# Mutating an antibody Fv against a Chloroflexota protein

The target is a gamma-butyrobetaine hydroxylase-like N-terminal domain-containing protein from Chloroflexota, and the sequence here may be just one domain of it. The antibody's site spans several β-strands and their neighboring loops. All structures and binding effects below come from computation, and none has been measured.

Target sequence: MMNMDRRSTQPPKPANITVDRNSGYLRITWLDGHVSDYSLQWVRSHCPCATCREERRVAALDTDPLRLHSGPPPSTQVAGAELVGNYALRLRWSDGHDSGIFSFEALRRSCPCAACNPDGPPPFLPDY

Starting Fv: VH: EVQLVQSGAEVKKPGSSVKVSCKASGYTITDHVHHWVRQAPGQSLEWIGYIFAKPSRIDYNQKFKNRATLTVDNPTNTAYMELSSLRSEDTAFYYCVNNNSSFYYWGQGTLVTVSS VL: DIQLTQSPSTLSASVGDRVTITCRASESESNYNFIFVTWFQQKPGKAPKLLMYATSFLSSGVPSRFSGSGSGTEFTLTISSLQPDDFATYYCQQVSLNSYSFGQGTKVEVK

The two are predicted to dock like this:
Amino acid sequence: MMNMDRRSTQPPKPANITVDRNSGYLRITWLDGHVSDYSLQWVRSHCPCATCREERRVAALDTDPLRLHSGPPPSTQVAGAELVGNYALRLRWSDGHDSGIFSFEALRRSCPCAACNPDGPPPFLPDY
Amino acid sequence: EVQLVQSGAEVKKPGSSVKVSCKASGYTITDHVHHWVRQAPGQSLEWIGYIFAKPSRIDYNQKFKNRATLTVDNPTNTAYMELSSLRSEDTAFYYCVNNNSSFYYWGQGTLVTVSS
Amino acid sequence: DIQLTQSPSTLSASVGDRVTITCRASESESNYNFIFVTWFQQKPGKAPKLLMYATSFLSSGVPSRFSGSGSGTEFTLTISSLQPDDFATYYCQQVSLNSYSFGQGTKVEVK
């Protein structure tokens, strides 16, 4: 039995968003007072853009633990940030990657605190 | 219907303590964030701190951290703010505020007067 | 911590005037900050009343002559045609991780 997606209710609203480049955290205080604190490392490794999702899909199929990866690892240093309308945050990483758009709805759903996600936060986009 | 009803006005001597109560109705007090804010007569609003039971979190304005104590009492559905080592500059209206995602509910305020 | 500065501190106006109040936030030197302000209206002897939240959303029951806008570090509250009930003090507020900050207030009084 399929459950209805509950995102049809009022979307979460941030009261403050801080990208703390020195400590490496994205902090969102929501309008209701809840605080979500994400490591920038986790945010980068779970970038929801099509390229990053495909790279993770392909990597999950690779069973060779000794396979060498080409190129440097993705940067977790933020070089730019901007709001996308009133519904999302875009981050630009110092290696030039800037195609990740992080909706406030997805960020709220993926809050890493134990009360919100006792088994760890889900990825920003649902499994296919 | 949500209501926040605060305890009555108090007159205190310097060096003493005051404990202001804020009784909530229309919701369970441990399910919401409660802020305490004060306003000296003719002056701006000043945040004291907040308390949230789920998850358990209390934070204070650094100005008040060593003198203010915020608590909730679940059986009576009541929040408390205690301010110790009172000074004349602590004379103010003290408000409790329930923060919800779409609105703020304010108590009616409690005047605390600190004088010899 | 983010500090809010309102301007003007006092504004004299007449019924029917367009009134604009500005709220400016301080910036962190090394961080990106995105602030969403709340506006309160306060009349003498009363608790503040929620007027607007999340920068531009009206609270329930607030007349449509009130509007809010802004982004980055500068925010405005506008009253398109001032009414007698609108003479009051207005505060902007923001929430950060460790504090609520209030602007110092803007008193709108009869000219």
């Amino acid at each position: 039995m399929m459950n209805m997606d509950r995102r049809s209710t009022q979307p979460p609203k941030p009261a403050n968003i801080t990208v703390d480049r020195n400590s490496g955290y994205l902090r969102i205080t929501w309008l209701d007072g809840h605080v979500s604190d994400y490591s920038l490392q986790w945010v980068r490794s779970h970038c929801p853009c099509a390229t990053c999702r495909e790279e993770r899909r392909v990597a999950a199929l690779d069973t060779d633990p000794l396979r060498l990866h080409s190129g440097p690892p993705p940067s977790t240093q933020v070089a730019g940030a901007e709001l996308v309308g009133n519904y999302a945050l875009r981050l630009r990483w110092s290696d030039g990657h800037d195609s990740g758009i992080f909706s406030f709805e997805a960020l709220r759903r993926s809050c890493p605190c134990a009360a919100c996600n006792p088994d760890g936060p889900p990825p920003f986009l649902p499994d296919y | 219907e949500v209501q926040l009803v605060q305890s009555g006005a108090e007159v205190k001597k310097p060096g003493s303590s005051v404990k202001v109560s804020c009784k909530a109705s229309g919701y369970t007090i441990t399910d919401h964030v409660h802020h305490w804010v004060r306003q000296a007569p003719g002056q701006s609003l000043e945040w004291i701190g907040y308390i949230f039971a789920k998850p358990s979190r209390i934070d204070y304005n650094q100005k008040f951290k060593n003198r203010a104590t915020l608590t909730v009492d679940n059986p009576t559905n009541t929040a408390y703010m205690e301010l110790s080592s009172l000074r004349s500059e602590d004379t103010a209206f003290y408000y409790c505020v329930n923060n919800n995602s779409s609105f703020y509910y304010w108590g009616q305020g409690t005047l605390v007067t600190v004088s010899s | 911590d983010i500090q809010l500065t309102q301007s003007p501190s006092t504004l004299s106006a007449s019924v029917g005037d367009r009134v604009t109040i500005t709220c400016r936030a301080s910036e962190s030197e090394s961080n990106y900050n995105f602030i969403f302000v709340t506006w309160f209206q306060q009349k003498p002897g009363k608790a503040p009343k929620l007027l607007m939240y999340a920068t531009s959303f009206l609270s329930s029951g607030v007349p449509s002559r009130f509007s809010g806008s802004g982004s980055g570090t500068e925010f405005t509250l506008t009253i398109s045609s001032l009414q007698p009930d609108d003479f009051a003090t207005y505060y902007c507020q923001q929430v950060s991780l460790n504090s609520y900050s209030f602007g110092q207030g803007t008193k709108v009084e009869v000219k």

Numbering runs sequentially along each chain, not by an antibody scheme. Binder residues are marked VH or VL, and all others belong to the target. Each variant is compared with the parent sequence, meaning the best design up to that point.

## VH p.Asn99Leu

The short version for VH p.Asn99Leu: likely much worse binding. VH Asn99, in CDR-H3, hydrogen bonds to the backbone of target Leu31 and rests against Asp32. Leucine only grazes these two residues. It is similar in size but has no amide, so losing the hydrogen bond is the probable cause. The starting design remains the parent.

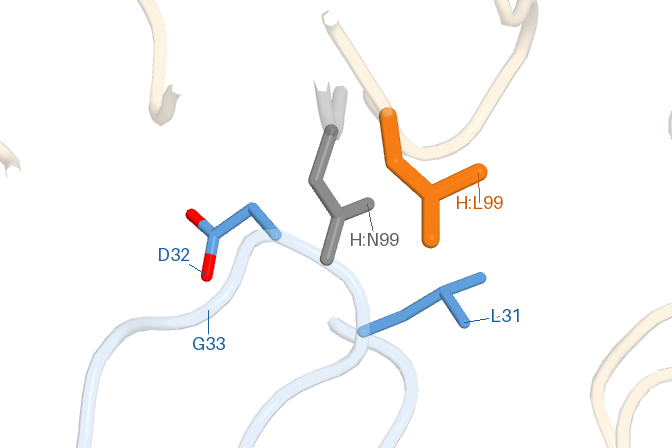
VH p.Asn99Leu beside target Leu31, Asp32 and Gly33, with the old side chain gray, the new one orange and the target's residues blue. Here and below, any dashes link polar atoms that lie close in one sampled model; the text follows the consensus of the predictions, so the two can differ.

## VH p.Pro55Asn and VL p.Phe34Tyr

This variant's engagement with the target likely fades sharply. In the parent, VH Pro55 in CDR-H2 just brushes His34. VL Phe34 in CDR-L1 makes a backbone-to-backbone hydrogen bond with Ile17 and lies against Ile17, Ala81, Glu82, Leu83 and Leu89.

The variant has no reliable pose, so its contacts are unknown. That mostly hydrophobic patch may have no place for a hydroxyl, though removing the proline could also loosen CDR-H2. Neither mutation is kept.

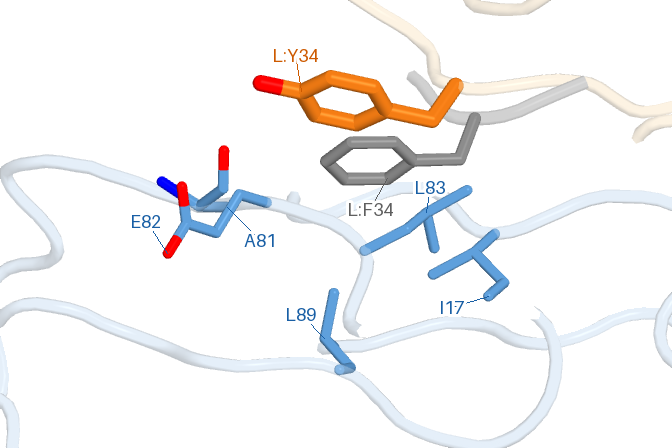
VL p.Phe34Tyr with target Ile17, Ala81, Glu82, Leu83 and Leu89, the variant laid onto the earlier design's pose.

## VL p.Phe34Val and VL p.Phe36Met

Together, these mutations are predicted to make the binder far less sticky toward the target. VL Phe36, also in CDR-L1, covers Pro14, Ala15, Ile17 and Leu83 and pairs its backbone with Ala15, so the two rings share Ile17 and Leu83.

No trustworthy pose emerges. Valine is much smaller and methionine more flexible, which suggests that greasy side chains alone cannot replace this pair of rings. The parent stays.

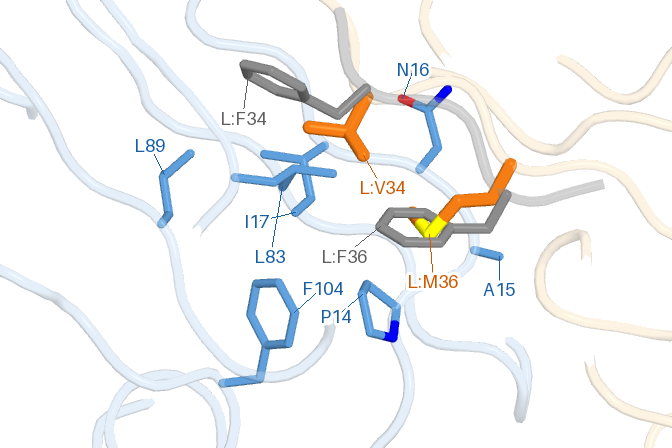
VL p.Phe34Val and p.Phe36Met near target Pro14, Ala15, Ile17, Leu83 and Leu89, the variant laid onto the earlier design's pose.

## VL p.Phe34Glu and VL p.Leu97Ile

By the model's reckoning, this variant is a far weaker binder than the parent sequence. VL Leu97, in CDR-L3, originally leans on Arg27 and Val35, and the variant cannot be placed with confidence.

Swapping leucine for isoleucine is conservative, whereas a carboxylate among Ile17, Leu83 and Leu89 would be costly to strip of water. I suspect the glutamate, but the pair does not separate the effects. Both are dropped.

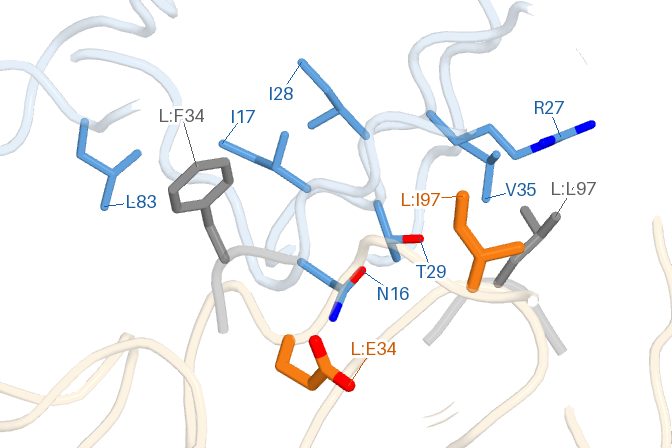
VL p.Phe34Glu and p.Leu97Ile near target Ile17, Arg27, Val35 and Leu83, the variant laid onto the earlier design's pose.

## VL p.Ser30Tyr and VL p.Tyr32Asp

The short version for this CDR-L1 pair: likely far poorer binding. VL Ser30 hardly reaches Arg21. VL Tyr32 spreads over Val19, Arg21 and the stretch from Val78 to Ala81, with hydrogen bonds to the backbones of Val19 and Ala79.

The model finds no dependable pose. A short, charged aspartate probably cannot cover that surface, and the added bulk at VL position 30 may contribute. The parent is unchanged.

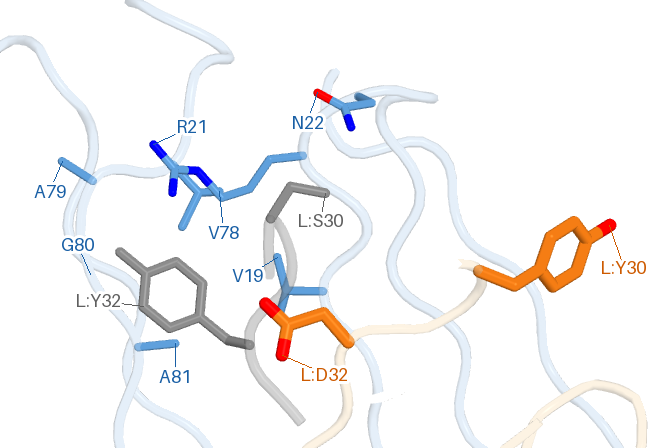
VL p.Tyr32Asp and p.Ser30Tyr near target Val19, Arg21 and Val78 to Ala81, the variant laid onto the earlier design's pose.

## VH p.Val33Ser

The VH p.Val33Ser variant's engagement with the target likely intensifies. In CDR-H1, the valine simply rests on Gly33, whereas serine hydrogen bonds to the backbone of Asp32. CDR-H2 also gains contacts: VH Phe52 settles on Gly33 and His34, and the backbone of VH Lys54 hydrogen bonds to His34. VL Leu97 loses its packing against Arg27.

A small polar side chain seems to suit the exposed backbone here and may let CDR-H2 approach. This variant becomes the parent sequence.

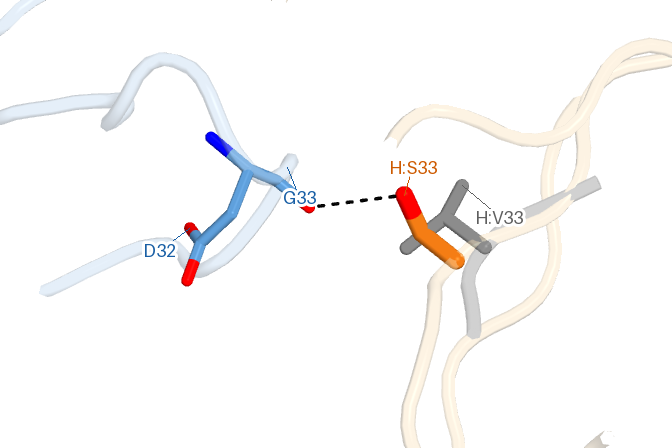
VH p.Val33Ser next to target Asp32 and Gly33.

## VH p.Tyr50Asp

VH p.Tyr50Asp is predicted to leave the binder about as sticky as before. The CDR-H2 tyrosine skims Gly33 and Val35, and aspartate has no lasting contact. VH Phe52 comes off His34, and VH Arg57 leaves both Val35 and its like-charged neighbor Arg27, while VL Leu97 returns to Arg27. Lost packing and relieved repulsion may roughly cancel. The mutation is not kept.

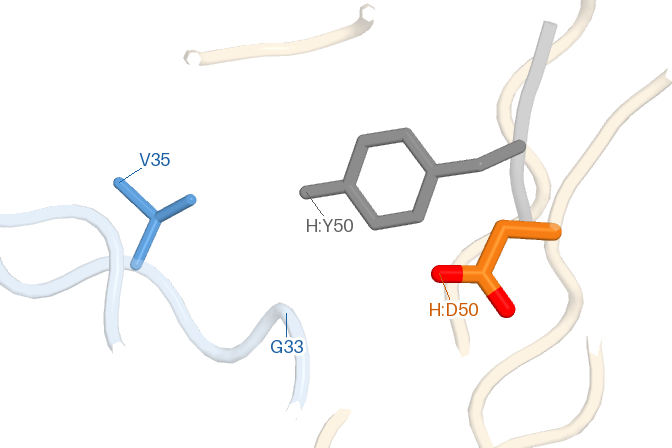
VH p.Tyr50Asp with target Gly33 and Val35.

## VH p.Ser102Asp and VL p.Ile35Asp

The model rates this variant a much weaker binder than the parent sequence. VH Ser102 in CDR-H3 has no persistent contact in this parent, and its replacement rests on Gln10. VL Ile35 in CDR-L1 grazes Ala15 and Asn16, and its replacement hydrogen bonds to Asn16.

These added contacts do not explain the outcome. Possibly the charges are costly to desolvate, or the isoleucine helps shape the loop between VL Phe34 and VL Phe36. Both mutations are discarded.

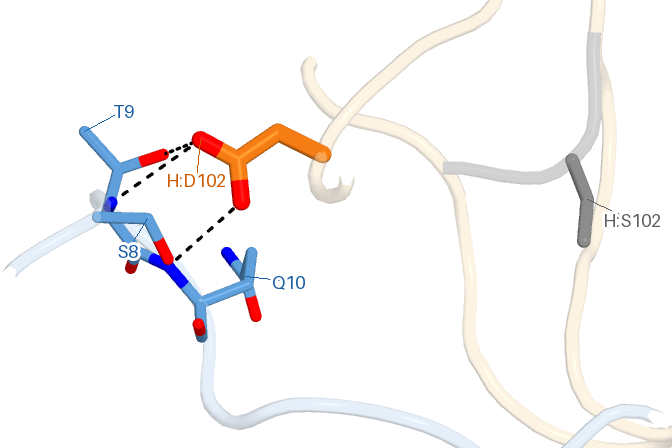
VH p.Ser102Asp near target Ser8, Thr9 and Gln10, with the old binder laid onto the new pose.

## VL p.Tyr32Phe and VL p.Leu97Asp

The short version for these two: likely better binding. VL Phe32 retains the tyrosine's packing and its backbone pairing with Val19, giving up only the hydrogen bonds to the backbones of Ala79 and Gly80. The hydroxyl therefore looks dispensable.

VL Leu97 lightly touches Thr18, Tyr25, Arg27 and Thr29 in this parent, while aspartate brushes only Arg27. Opposite charges could help, but no salt bridge is seen, and neither mutation can take sole credit. Both enter the parent sequence.

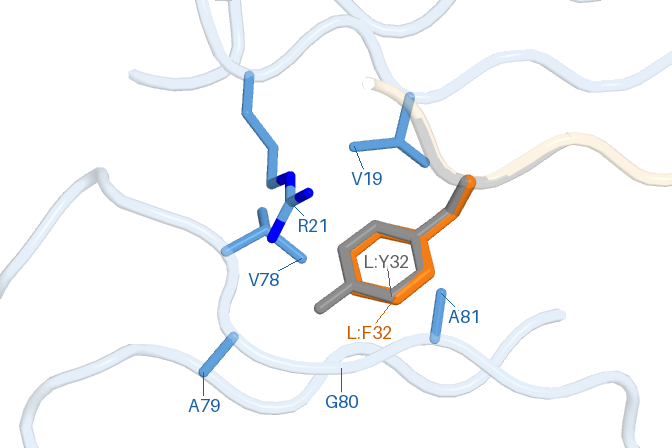
VL p.Tyr32Phe against target Val19, Arg21 and Val78 to Ala81.

## VH p.Arg57Glu and VL p.Ala54Gly

This variant's engagement with the target likely remains steady. VH Arg57 in CDR-H2 lies on Val35, while glutamate finds no stable partner. VL Ala54 in CDR-L2 sits against Lys13, while glycine only skims Leu31. VH Tyr50 also loses a hydrogen bond it makes to the Gly33 backbone in this parent.

These contacts may be minor, or removing a positive charge near Arg27 may offset their loss. The parent stands.

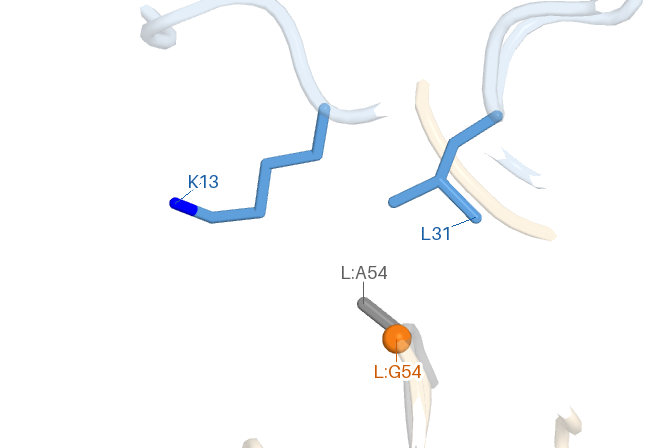
VL p.Ala54Gly with target Lys13 and Leu31.

## VH p.Asn100Tyr and VL p.Asn33Ser

In the prediction, this pair makes the binder neither more nor less sticky. VH Asn100 in CDR-H3 scarcely meets Asp32, whereas tyrosine lies against Met2, Met4 and Arg7 and hydrogen bonds to the backbones of Asn3 and Met4. VH Val2, VH Tyr27 and VH His32 also pick up Met4. In CDR-L1, VL Ser33 keeps the asparagine's hydrogen bond to Thr18 but loses the one to Asn16.

The target's N-terminus may be too mobile to reward those contacts, or the lost bond may cancel a gain. Neither mutation carries forward.

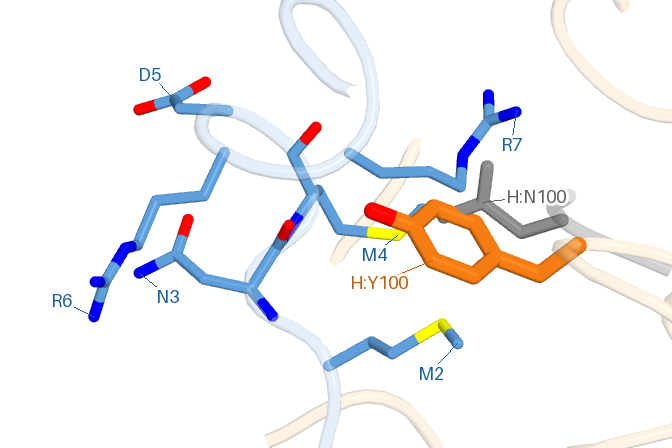
VH p.Asn100Tyr beside target residues Met2 to Arg7.

## VL p.Phe36Leu

By the model's estimate, the VL p.Phe36Leu variant binds far more weakly than the parent sequence. Leucine keeps Ile17 and Leu83 but loses Pro14 and Ala15. It now touches Asn16, and its backbone hydrogen bond moves there from Ala15. The pose shifts, with VL Val95 gaining packing on Asn16 and VL Phe32 lifting off Val78, Ala79 and Ala81.

This single mutation suggests that the ring holds CDR-L1 in register, which also fits the earlier methionine variant. VL Phe36 stays.

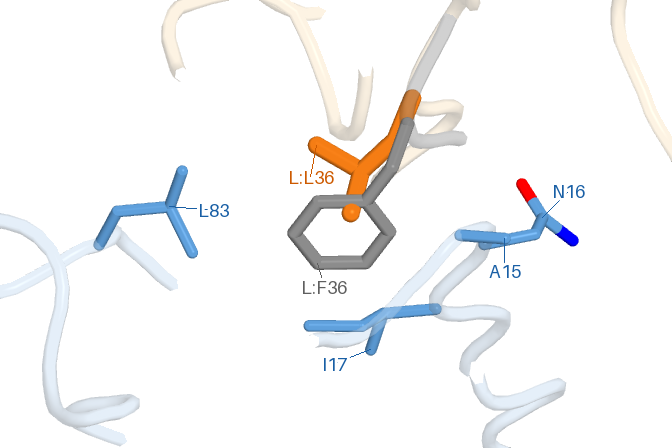
VL p.Phe36Leu near target Ala15, Asn16, Ile17 and Leu83, with the old binder laid onto the new pose.

## VH p.Phe52Ile

The short version for VH p.Phe52Ile: likely no real change in binding. The CDR-H2 ring lies on Gly33 and His34, while isoleucine only grazes those residues and Asp32. This packing apparently contributes little, so the gain from VH p.Val33Ser probably does not depend on it. The parent is retained.

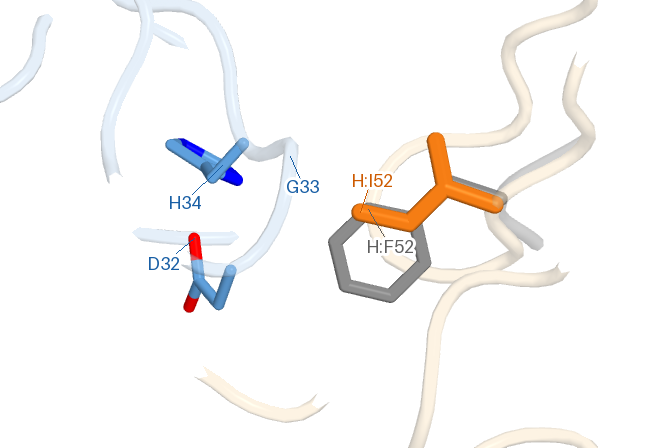
VH p.Phe52Ile next to target Asp32, Gly33 and His34.

## VH p.Ser101Gly and VL p.Ser96Lys

This variant's engagement with the target likely strengthens. Before and after, VH position 101 in CDR-H3 just brushes Leu31 and Asp32, and VL position 96 in CDR-L3 just brushes Asn16.

The contacts offer no explanation. Glycine might allow a more relaxed loop conformation, and lysine changes the charge, but neither is tested alone. Both are carried forward.

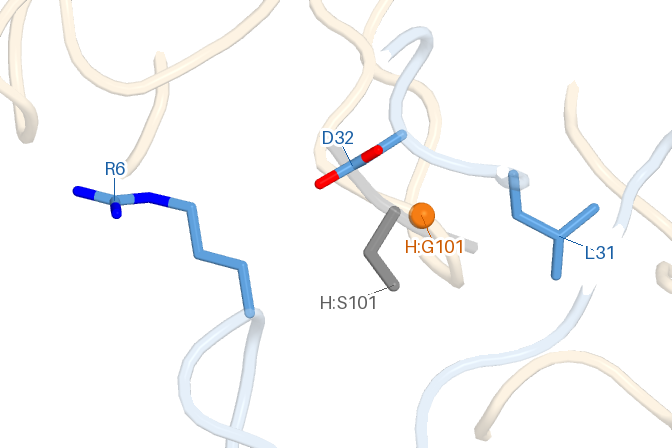
VH p.Ser101Gly near target Arg6, Leu31 and Asp32.

## The final design

The best design carries VH p.Val33Ser and p.Ser101Gly, plus VL p.Tyr32Phe, p.Ser96Lys and p.Leu97Asp. It is predicted to bind far better than the starting Fv, with a confidently modelled interface.

Final Fv: VH: EVQLVQSGAEVKKPGSSVKVSCKASGYTITDHSHHWVRQAPGQSLEWIGYIFAKPSRIDYNQKFKNRATLTVDNPTNTAYMELSSLRSEDTAFYYCVNNNGSFYYWGQGTLVTVSS VL: DIQLTQSPSTLSASVGDRVTITCRASESESNFNFIFVTWFQQKPGKAPKLLMYATSFLSSGVPSRFSGSGSGTEFTLTISSLQPDDFATYYCQQVKDNSYSFGQGTKVEVK

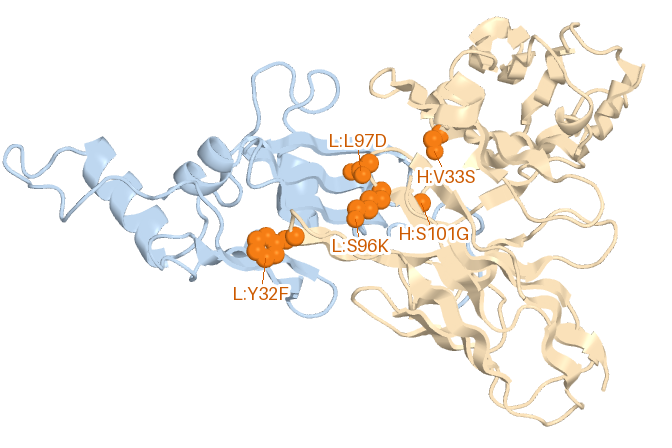
The whole final complex, with the target pale blue, the binder pale orange and the side chains that differ from the start as orange spheres.

## What this target wants

The predictions favor a CDR-L1 whose backbone pairs with target Ala15, Ile17 and Val19, with phenylalanines at VL positions 32, 34 and 36 covering the adjacent, largely hydrophobic surface. The evidence is cleanest for VL Phe36, since the other two are only mutated in pairs.

At target Leu31 and Asp32, they favor compact polar side chains that hydrogen bond to backbone, namely VH Asn99 and VH Ser33. VH positions 50, 52 and 57 appear more tolerant. VH Gly101 with VL Lys96, and VL Asp97 with VL Phe32, are supported only as pairs.

The predictions argue against shrinking the CDR-L1 rings, putting acidic residues at VL positions 32, 34 or 35, or making VH position 99 hydrophobic. Extra contacts with the target's N-terminus bring no clear predicted benefit.